# Nanobody mutations against a nucleotidyltransferase domain protein

The target is a polymerase beta nucleotidyltransferase domain-containing protein from the Terrabacteria group.

Target sequence: MAVERTQLDDLVGKAVRLLRERIRVDAVFLFGSQVTGETHEHSDLDIAIFSREADQLGLIGRMKLGARLQQACGDIIEPHFFPAWALEDPPRGSLAEHVIKTGRRMA

Starting nanobody, numbered sequentially rather than by an antibody scheme: EVQLVESGGGVVQPGGSLRLSCVASRITVSSSNMAWYRQTPGNQRDWLATIFTDGGTNYADSVKGRFTVSRDNAKNTVYLQMNSLRPEDTALYYCRDLKYDYWGQGTLVTVSS

Structure prediction before any mutation:
């Protein structure tokens, strides 16, 4: 595994704390290769951030916040932002639906 | 262009209370997540509390239960109510808007016996 489970949980925990200082966080999931077990030495740590503020942030706001997370937690962090309503009613076939069905909820 | 002005700092005894104010201009406090930080000499600014545009709040563990952030939209002002103050709360306190990341000038709180 490219990142040990304890180290992975610590990185995600730090990311969640940083997010909560600045925005409403409705949920955070870990998904992708770190959840499926298909990890490589340089596998990304895909985190899905569901926030009622995602639309208000806009593209630039999401990019800036993502960069702040990477500065603090490392470039291994791959943040993905979703509107909070997608938690309860994800569009069929969407990435949000895939994350909810297959991911591990971290917050 | 955005201006944030903190006030209400002063000297208090341990166990005392203070209310800090942050008056904003050229930004509407209800349209931005607003936060309080503090700084001691030689250290980085520590996050204390955020009030979100929806009115929800979040606090650092070190102040949870003792500090309360609030806002008055009519006065375009954010408050920090500080209760049960301790000597380690002695610091320069800053207001910050999290939309444009402007800082105020700070207000000094000294807690001493």
């Amino acid at each position: 595994m490219a990142v040990e489970r304890t180290q992975l949980d610590d990185l995600v925990g730090k990311a969640v704390r940083l997010l909560r200082e600045r925005i409403r966080v409705d949920a955070v999931f870990l998904f992708g290769s770190q959840v499926t077990g298909e990890t490589h030495e340089h596998s990304d740590l895909d985190i899905a951030i569901f926030s009622r503020e995602a639309d208000q942030l806009g593209l630039i706001g999401r990019m800036k916040l993502g960069a702040r997370l990477q500065q603090a937690c490392g470039d291994i962090i791959e943040p993905h932002f979703f509107p909070a309503w997608a938690l309860e009613d994800p569009p069929r076939g969407s990435l949000a639906e895939h994350v909810i069905k297959t991911g591990r909820r971290m917050a | 262009e955005v201006q944030l002005v903190e006030s209400g700092g002063g000297v208090v005894q341990p166990g005392g209370s203070l209310r800090l104010s942050c008056v904003a201009s050229r930004i509407t406090v209800s349209s931005s997540n607003m936060a309080w930080y503090r700084q001691t000499p030689g250290n980085q600014r520590d996050w204390l509390a955020t009030i979100f545009t929806d009115g929800g709040t979040n606090y650092a563990d070190s102040v949870k239960g003792r500090f309360t952030v609030s806002r008055d939209n009519a006065k375009n002002t954010v408050y920090l109510q500080m209760n049960s103050l301790r000597p380690e709360d002695t610091a320069l306190y800053y207001c910050r808007d999290l939309k444009y990341d402007y800082w105020g000038q700070g207000t000094l709180v000294t807690v001493s016996s």

All structures and binding outcomes here are computed predictions, and none has been measured.

## Round 1: T50R and F52D

In the starting nanobody, our current lead, Thr50 hydrogen-bonds to the backbone of target Glu21, and Phe52 rests against target Ile23 and Arg24. The predicted consequence for complex formation is a large loss. No reliable binding arrangement emerges, perhaps because charged groups replace both a short hydrogen-bonding side chain and a nonpolar surface.

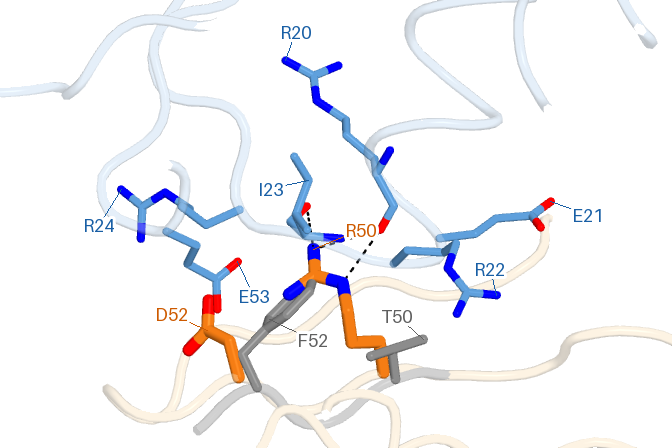
T50R and F52D near target Glu21, Ile23 and Arg24, with old side chains gray, new ones orange and target residues blue. Only one of the repeated predictions is pictured each time, with dashes for its possible hydrogen bonds; the text goes by what most predictions agree on, which may be fewer bonds.

## Round 2: F52I and G56Y

Binder Phe52 covers target Ile23 and Arg24, while binder Gly56 only grazes that arginine. The variant's modelled grip neither tightens nor loosens appreciably, so the current lead stays. Ile52 keeps both partners and adds target Glu53, and Tyr56 lies against target Arg24. Position 52 apparently needs no aromatic ring, at least alongside Tyr56.

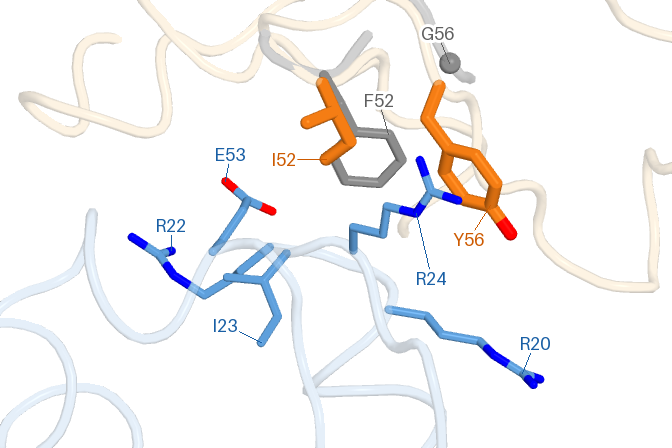
F52I and G56Y near target Ile23, Arg24 and Glu53.

## Round 3: T50V and F52Q

Binder Thr50 bonds to the target's Glu21 backbone, and Phe52 contacts target Ile23 and Arg24. With these mutations, predicted affinity falls sharply. The binder cannot be placed with confidence. Valine has threonine's shape without its hydroxyl, and glutamine is polar, so either lost bonding or poorer packing could be responsible.

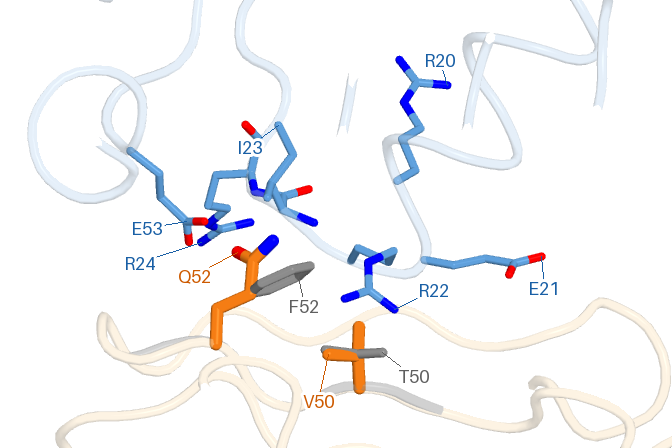
T50V and F52Q overlaid on the current lead's pose, near target Glu21, Ile23 and Arg24.

## Round 4: D54W and D101L

Binder Asp54 forms salt bridges with target Arg24 and Arg52, as binder Asp101 does with target Arg22 and Arg68. Replacing both is computed to be strongly unfavorable. No convincing complex forms, plausibly because this arginine-rich surface loses two acidic partners.

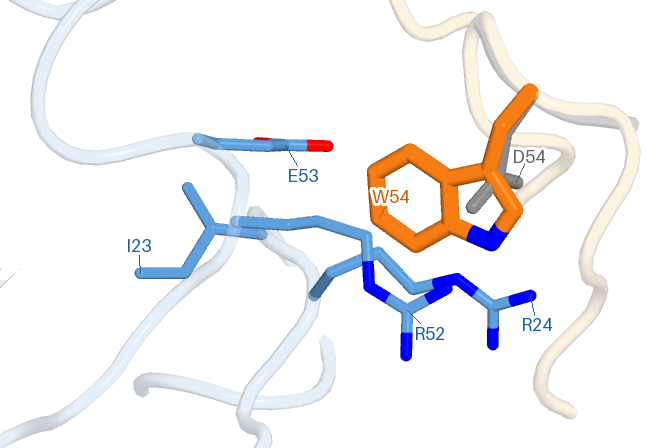
D54W overlaid on the current lead's pose, near target Arg24 and Arg52.

## Round 5: D54Y and R96Y

Binder Asp54 pairs with target Arg24 and Arg52, whereas binder Arg96 sits near the like charges of target Arg22 and Arg68. Predicted complex formation suffers a large loss. The binder's position becomes uncertain. Any relief of repulsion may be outweighed by losing the aspartate's salt bridges.

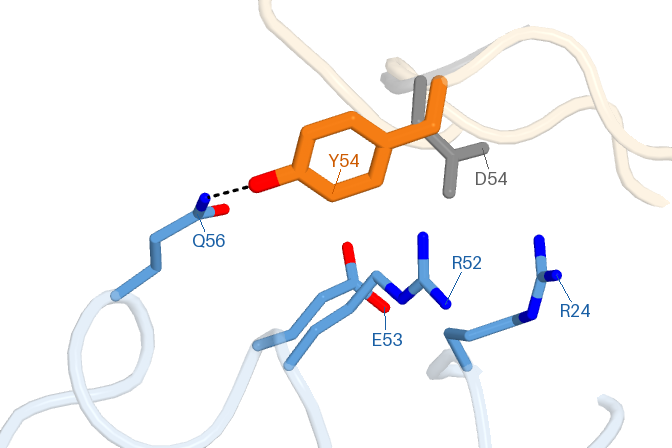
D54Y near target Arg24 and Arg52.

## Round 6: T50Y and D54Q

Binder Thr50 holds the target's Glu21 backbone, and Asp54 bridges target Arg24 and Arg52. The expected grip loosens greatly. There are no dependable new contacts to inspect, but tyrosine may crowd the backbone, and neutral glutamine cannot form salt bridges.

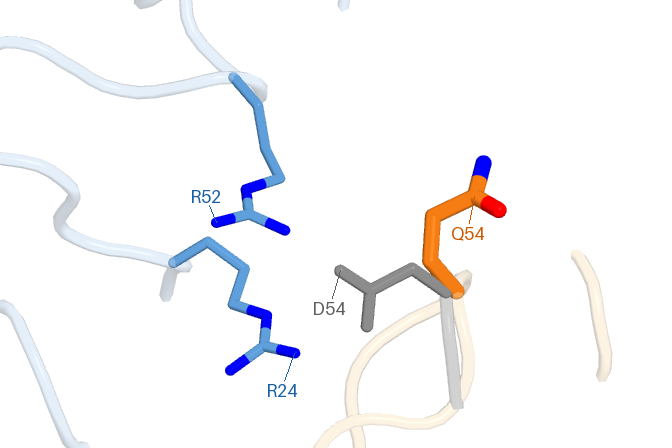
D54Q superimposed on the current lead's pose, near target Arg24 and Arg52.

## Round 7: N33R and T50Y

Binder Asn33 hydrogen-bonds to target Glu53 and the Arg22 backbone, next to the target Glu21 backbone held by Thr50. With both replaced, computed affinity drops steeply. The model settles on no clear arrangement. Two bulky side chains may prevent a close approach to the target's main chain.

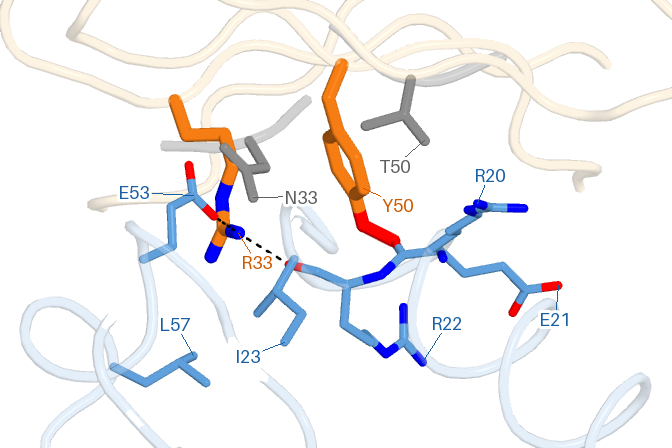
N33R and T50Y near target Glu21, Arg22 and Glu53.

## Round 8: G56D and N58L

Binder Gly56 brushes target Arg24, and Asn58 hydrogen-bonds to the target's Arg20 backbone. The pair is predicted to be highly unfavorable, leaving the complex poorly defined. Leucine's side chain cannot make that bond, and replacing glycine may strain the loop. Adding an acid near an arginine seems insufficient in itself.

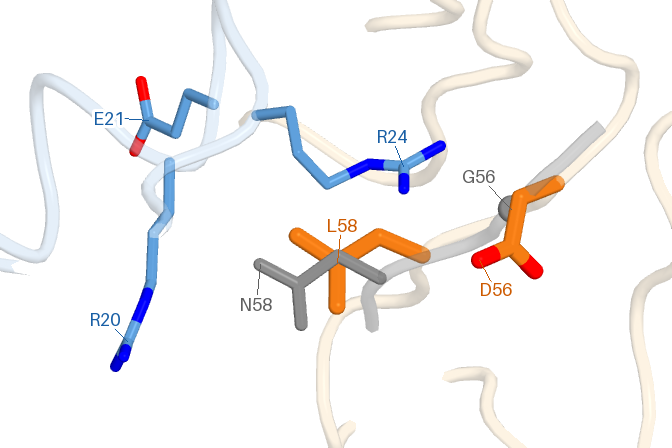
G56D and N58L near target Arg20, Glu21 and Arg24.

## Round 9: N33M and D101W

Binder Asn33 bonds to target Glu53 and the Arg22 backbone, while Asp101 pairs with target Arg22 and Arg68. The result is a loss in predicted complex formation, though milder than the earlier losses.

Both new side chains lean on target Arg22, and Trp101 also reaches target Lys64. Elsewhere, binder Tyr37, Trp47 and Phe52 gain contacts. These additions apparently do not repay the lost polar interactions.

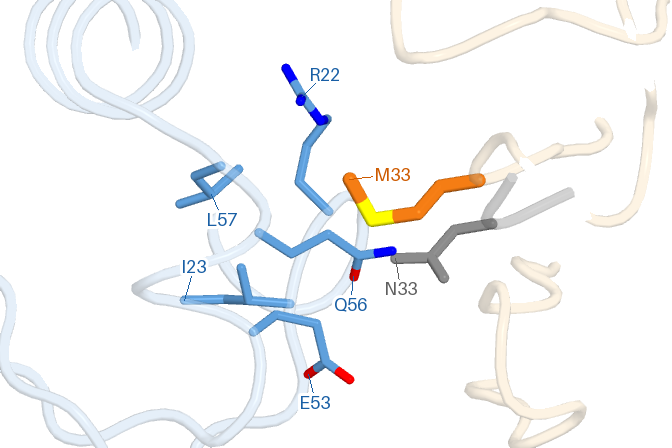
N33M near target Arg22 and Glu53.

## Round 10: G56S and L98Y

Binder Gly56 scarcely meets target Arg24, and Leu98 lies against target Arg22. This variant's modelled grip is far looser, with no trustworthy placement. Tyrosine may fit poorly at position 98, or serine may alter its own loop, but the contacts do not settle the cause.

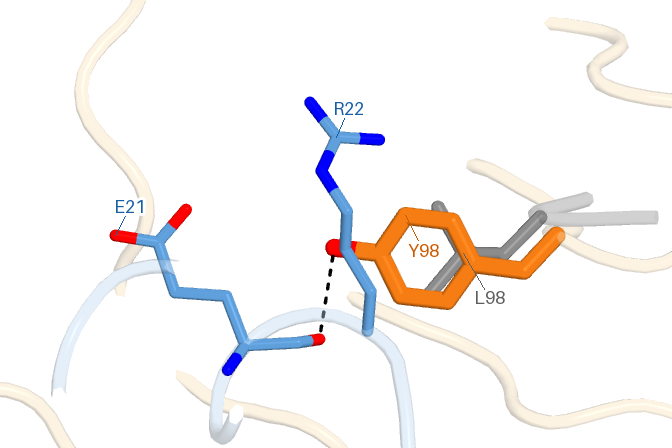
L98Y near target Glu21 and Arg22.

## Round 11: F52D and N58R

Binder Phe52 covers target Ile23 and Arg24, and Asn58 bonds to the target's Arg20 backbone. With these mutations, expected affinity falls a long way. The interface is unresolved. Aspartate probably sacrifices nonpolar packing, while the new arginine may be repelled by target Arg20.

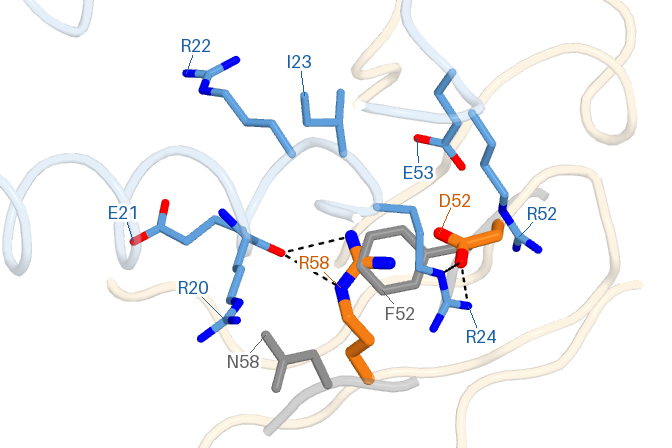
F52D and N58R near target Arg20, Ile23 and Arg24.

## Round 12: N33D and T50P

Binder Asn33 and Thr50 bond to the target backbone at Arg22 and Glu21 respectively, and Asn33 also reaches target Glu53. The computed effect is very unfavorable, and no reliable complex appears. Proline removes the hydroxyl and may distort the strand, while aspartate could repel target Glu53.

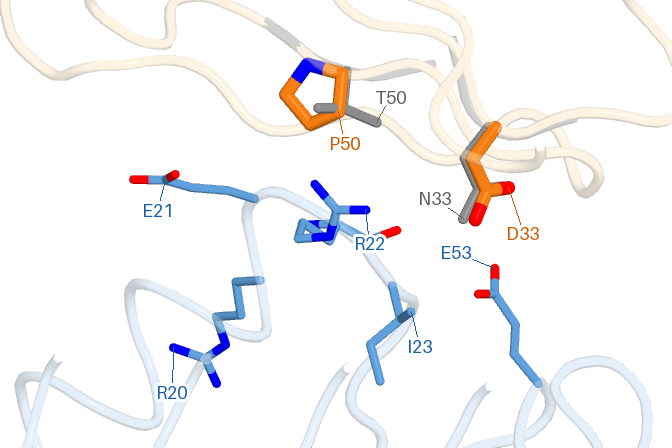
N33D and T50P overlaid on the current lead's pose, near target Glu21, Arg22 and Glu53.

## Round 13: D54W and N58K

Binder Asp54 pairs with target Arg24 and Arg52, and Asn58 holds the target's Arg20 backbone. Complex formation shows a large predicted loss, with the binder's orientation uncertain. Removing an acid and adding a base probably suits these arginines poorly.

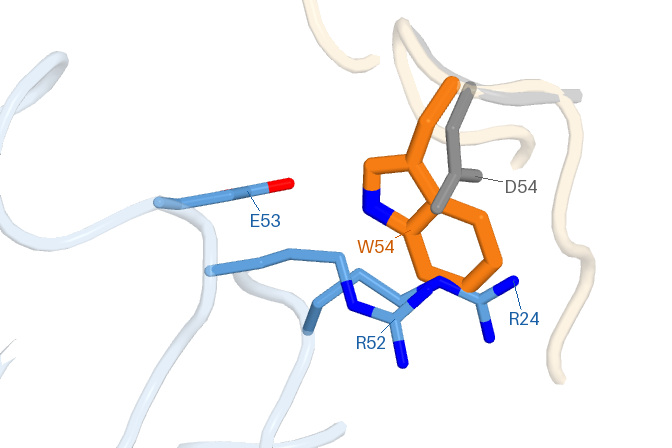
D54W superimposed on the current lead's pose, near target Arg24, Arg52 and Glu53.

## Round 14: Y59H and D101E

Binder Tyr59 has no consistent target contact, while Asp101 bridges target Arg22 and Arg68. The predicted grip tightens, and this variant becomes the current lead.

His59 hydrogen-bonds through its backbone to target Arg20, and Glu101 keeps only the bridge to target Arg22. In the binder's framework, Tyr37 gains a hydrogen bond and packing with target Glu21, and Trp47 meets target Arg20. Binder Asn33 loses its hydrogen bonds. The nanobody may be seated better overall, though neither mutation can be credited alone.

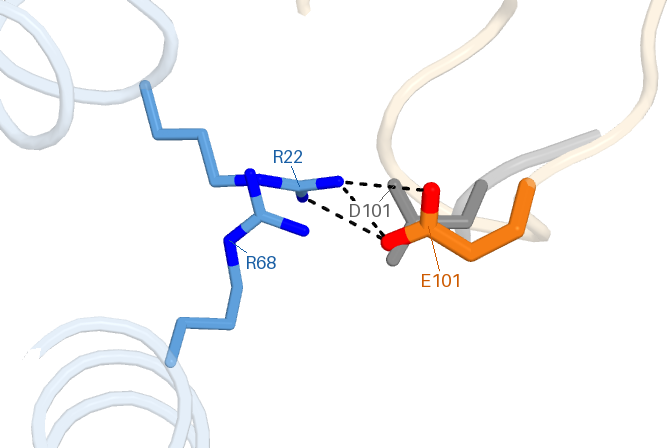
D101E near target Arg22 and Arg68.

## Round 15: T53N and K99F

Neither Thr53 nor Lys99 of the current lead touches the target consistently. With these mutations, predicted affinity rises, and both are carried forward.

Asn53 hydrogen-bonds to target Gln56, Phe99 rests against it, and binder Asn33 now bonds to it too. Binder Asn58 and the Leu98 backbone gain hydrogen bonds to target Arg20 and Arg22 respectively. Engaging the glutamine probably helps, as may removing a positive charge, but the two mutations' contributions cannot be separated.

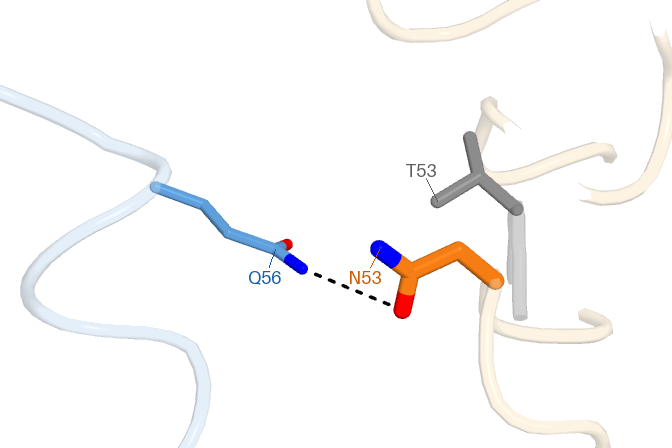
T53N near target Gln56.

## Round 16: T50W and E101D

In the current lead, Thr50 bonds to the target's Glu21 backbone and Glu101 pairs with target Arg22. The mutations are modelled as strongly unfavorable and are dropped. No credible arrangement remains. Because the starting design accommodates Asp101, tryptophan's bulk is the likelier cause.

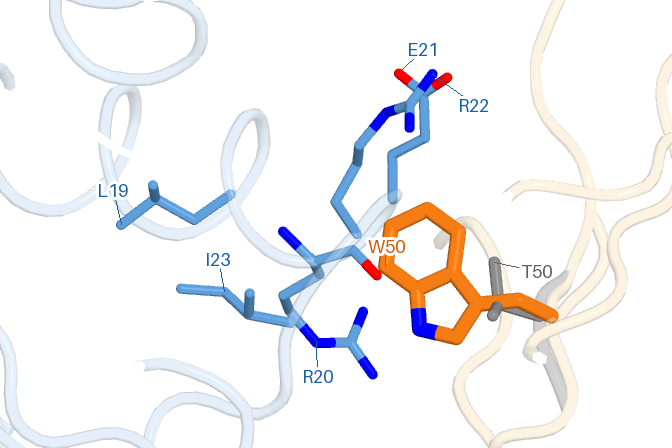
T50W overlaid on the current lead's pose, near target Arg20, Glu21 and Arg22.

## Round 17: D54Y and H59R

Binder Asp54 forms a salt bridge with target Arg24, and the His59 backbone bonds to target Arg20. The predicted consequence for binding is a large loss, so the current lead stays. The variant has no well-defined position, possibly because it loses an acid and brings positive charge toward the target's arginines.

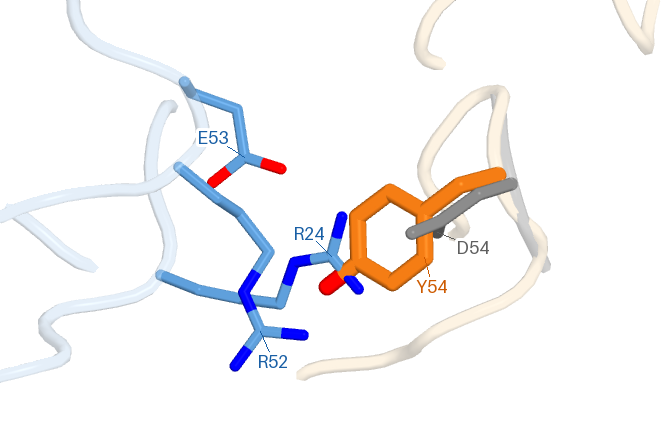
D54Y superimposed on the current lead's pose, near target Arg24 and Arg52.

## What this target wants from a binder

The best design is that of round 15, carrying T53N, Y59H, K99F and D101E. It is predicted to bind far better than the start, although confidence in its interface is only moderate.

Final sequence: EVQLVESGGGVVQPGGSLRLSCVASRITVSSSNMAWYRQTPGNQRDWLATIFNDGGTNHADSVKGRFTVSRDNAKNTVYLQMNSLRPEDTALYYCRDLFYEYWGQGTLVTVSS

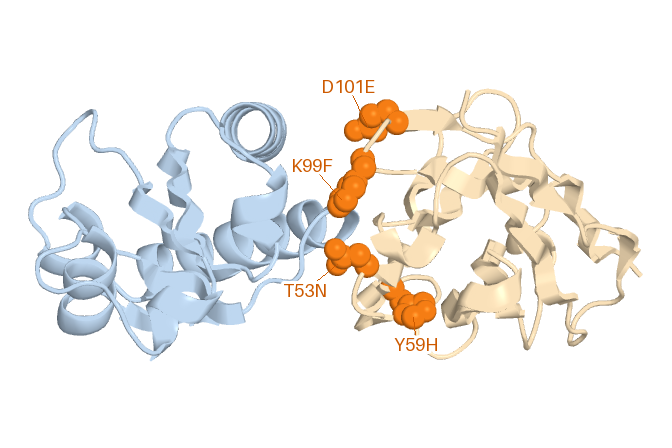
The final complex, with the target pale blue, the binder pale orange and the side chains changed from the start as orange spheres.

The predictions favor a binder that follows the target from Arg20 to Arg24, with small polar side chains, Thr50 and Asn58, bonding to its backbone. They favor acids at binder positions 54 and 101, facing target Arg24 and Arg22, and nonpolar packing at position 52, from phenylalanine or, alongside Tyr56, isoleucine.

Around this core, the favored design engages target Arg20 and Glu21 through Tyr37, Trp47 and the His59 backbone. It keeps Leu98 beside target Arg22 and surrounds target Gln56 with two amides and a ring: Asn33, Asn53 and Phe99.

The predictions disfavor variants with bulk or a missing hydroxyl at binder position 50, polar residues at 52, neutral residues at 54 or 101, or positive charges at 58 or 59. Because every mutation is tested with a partner, these preferences for individual positions remain inferences.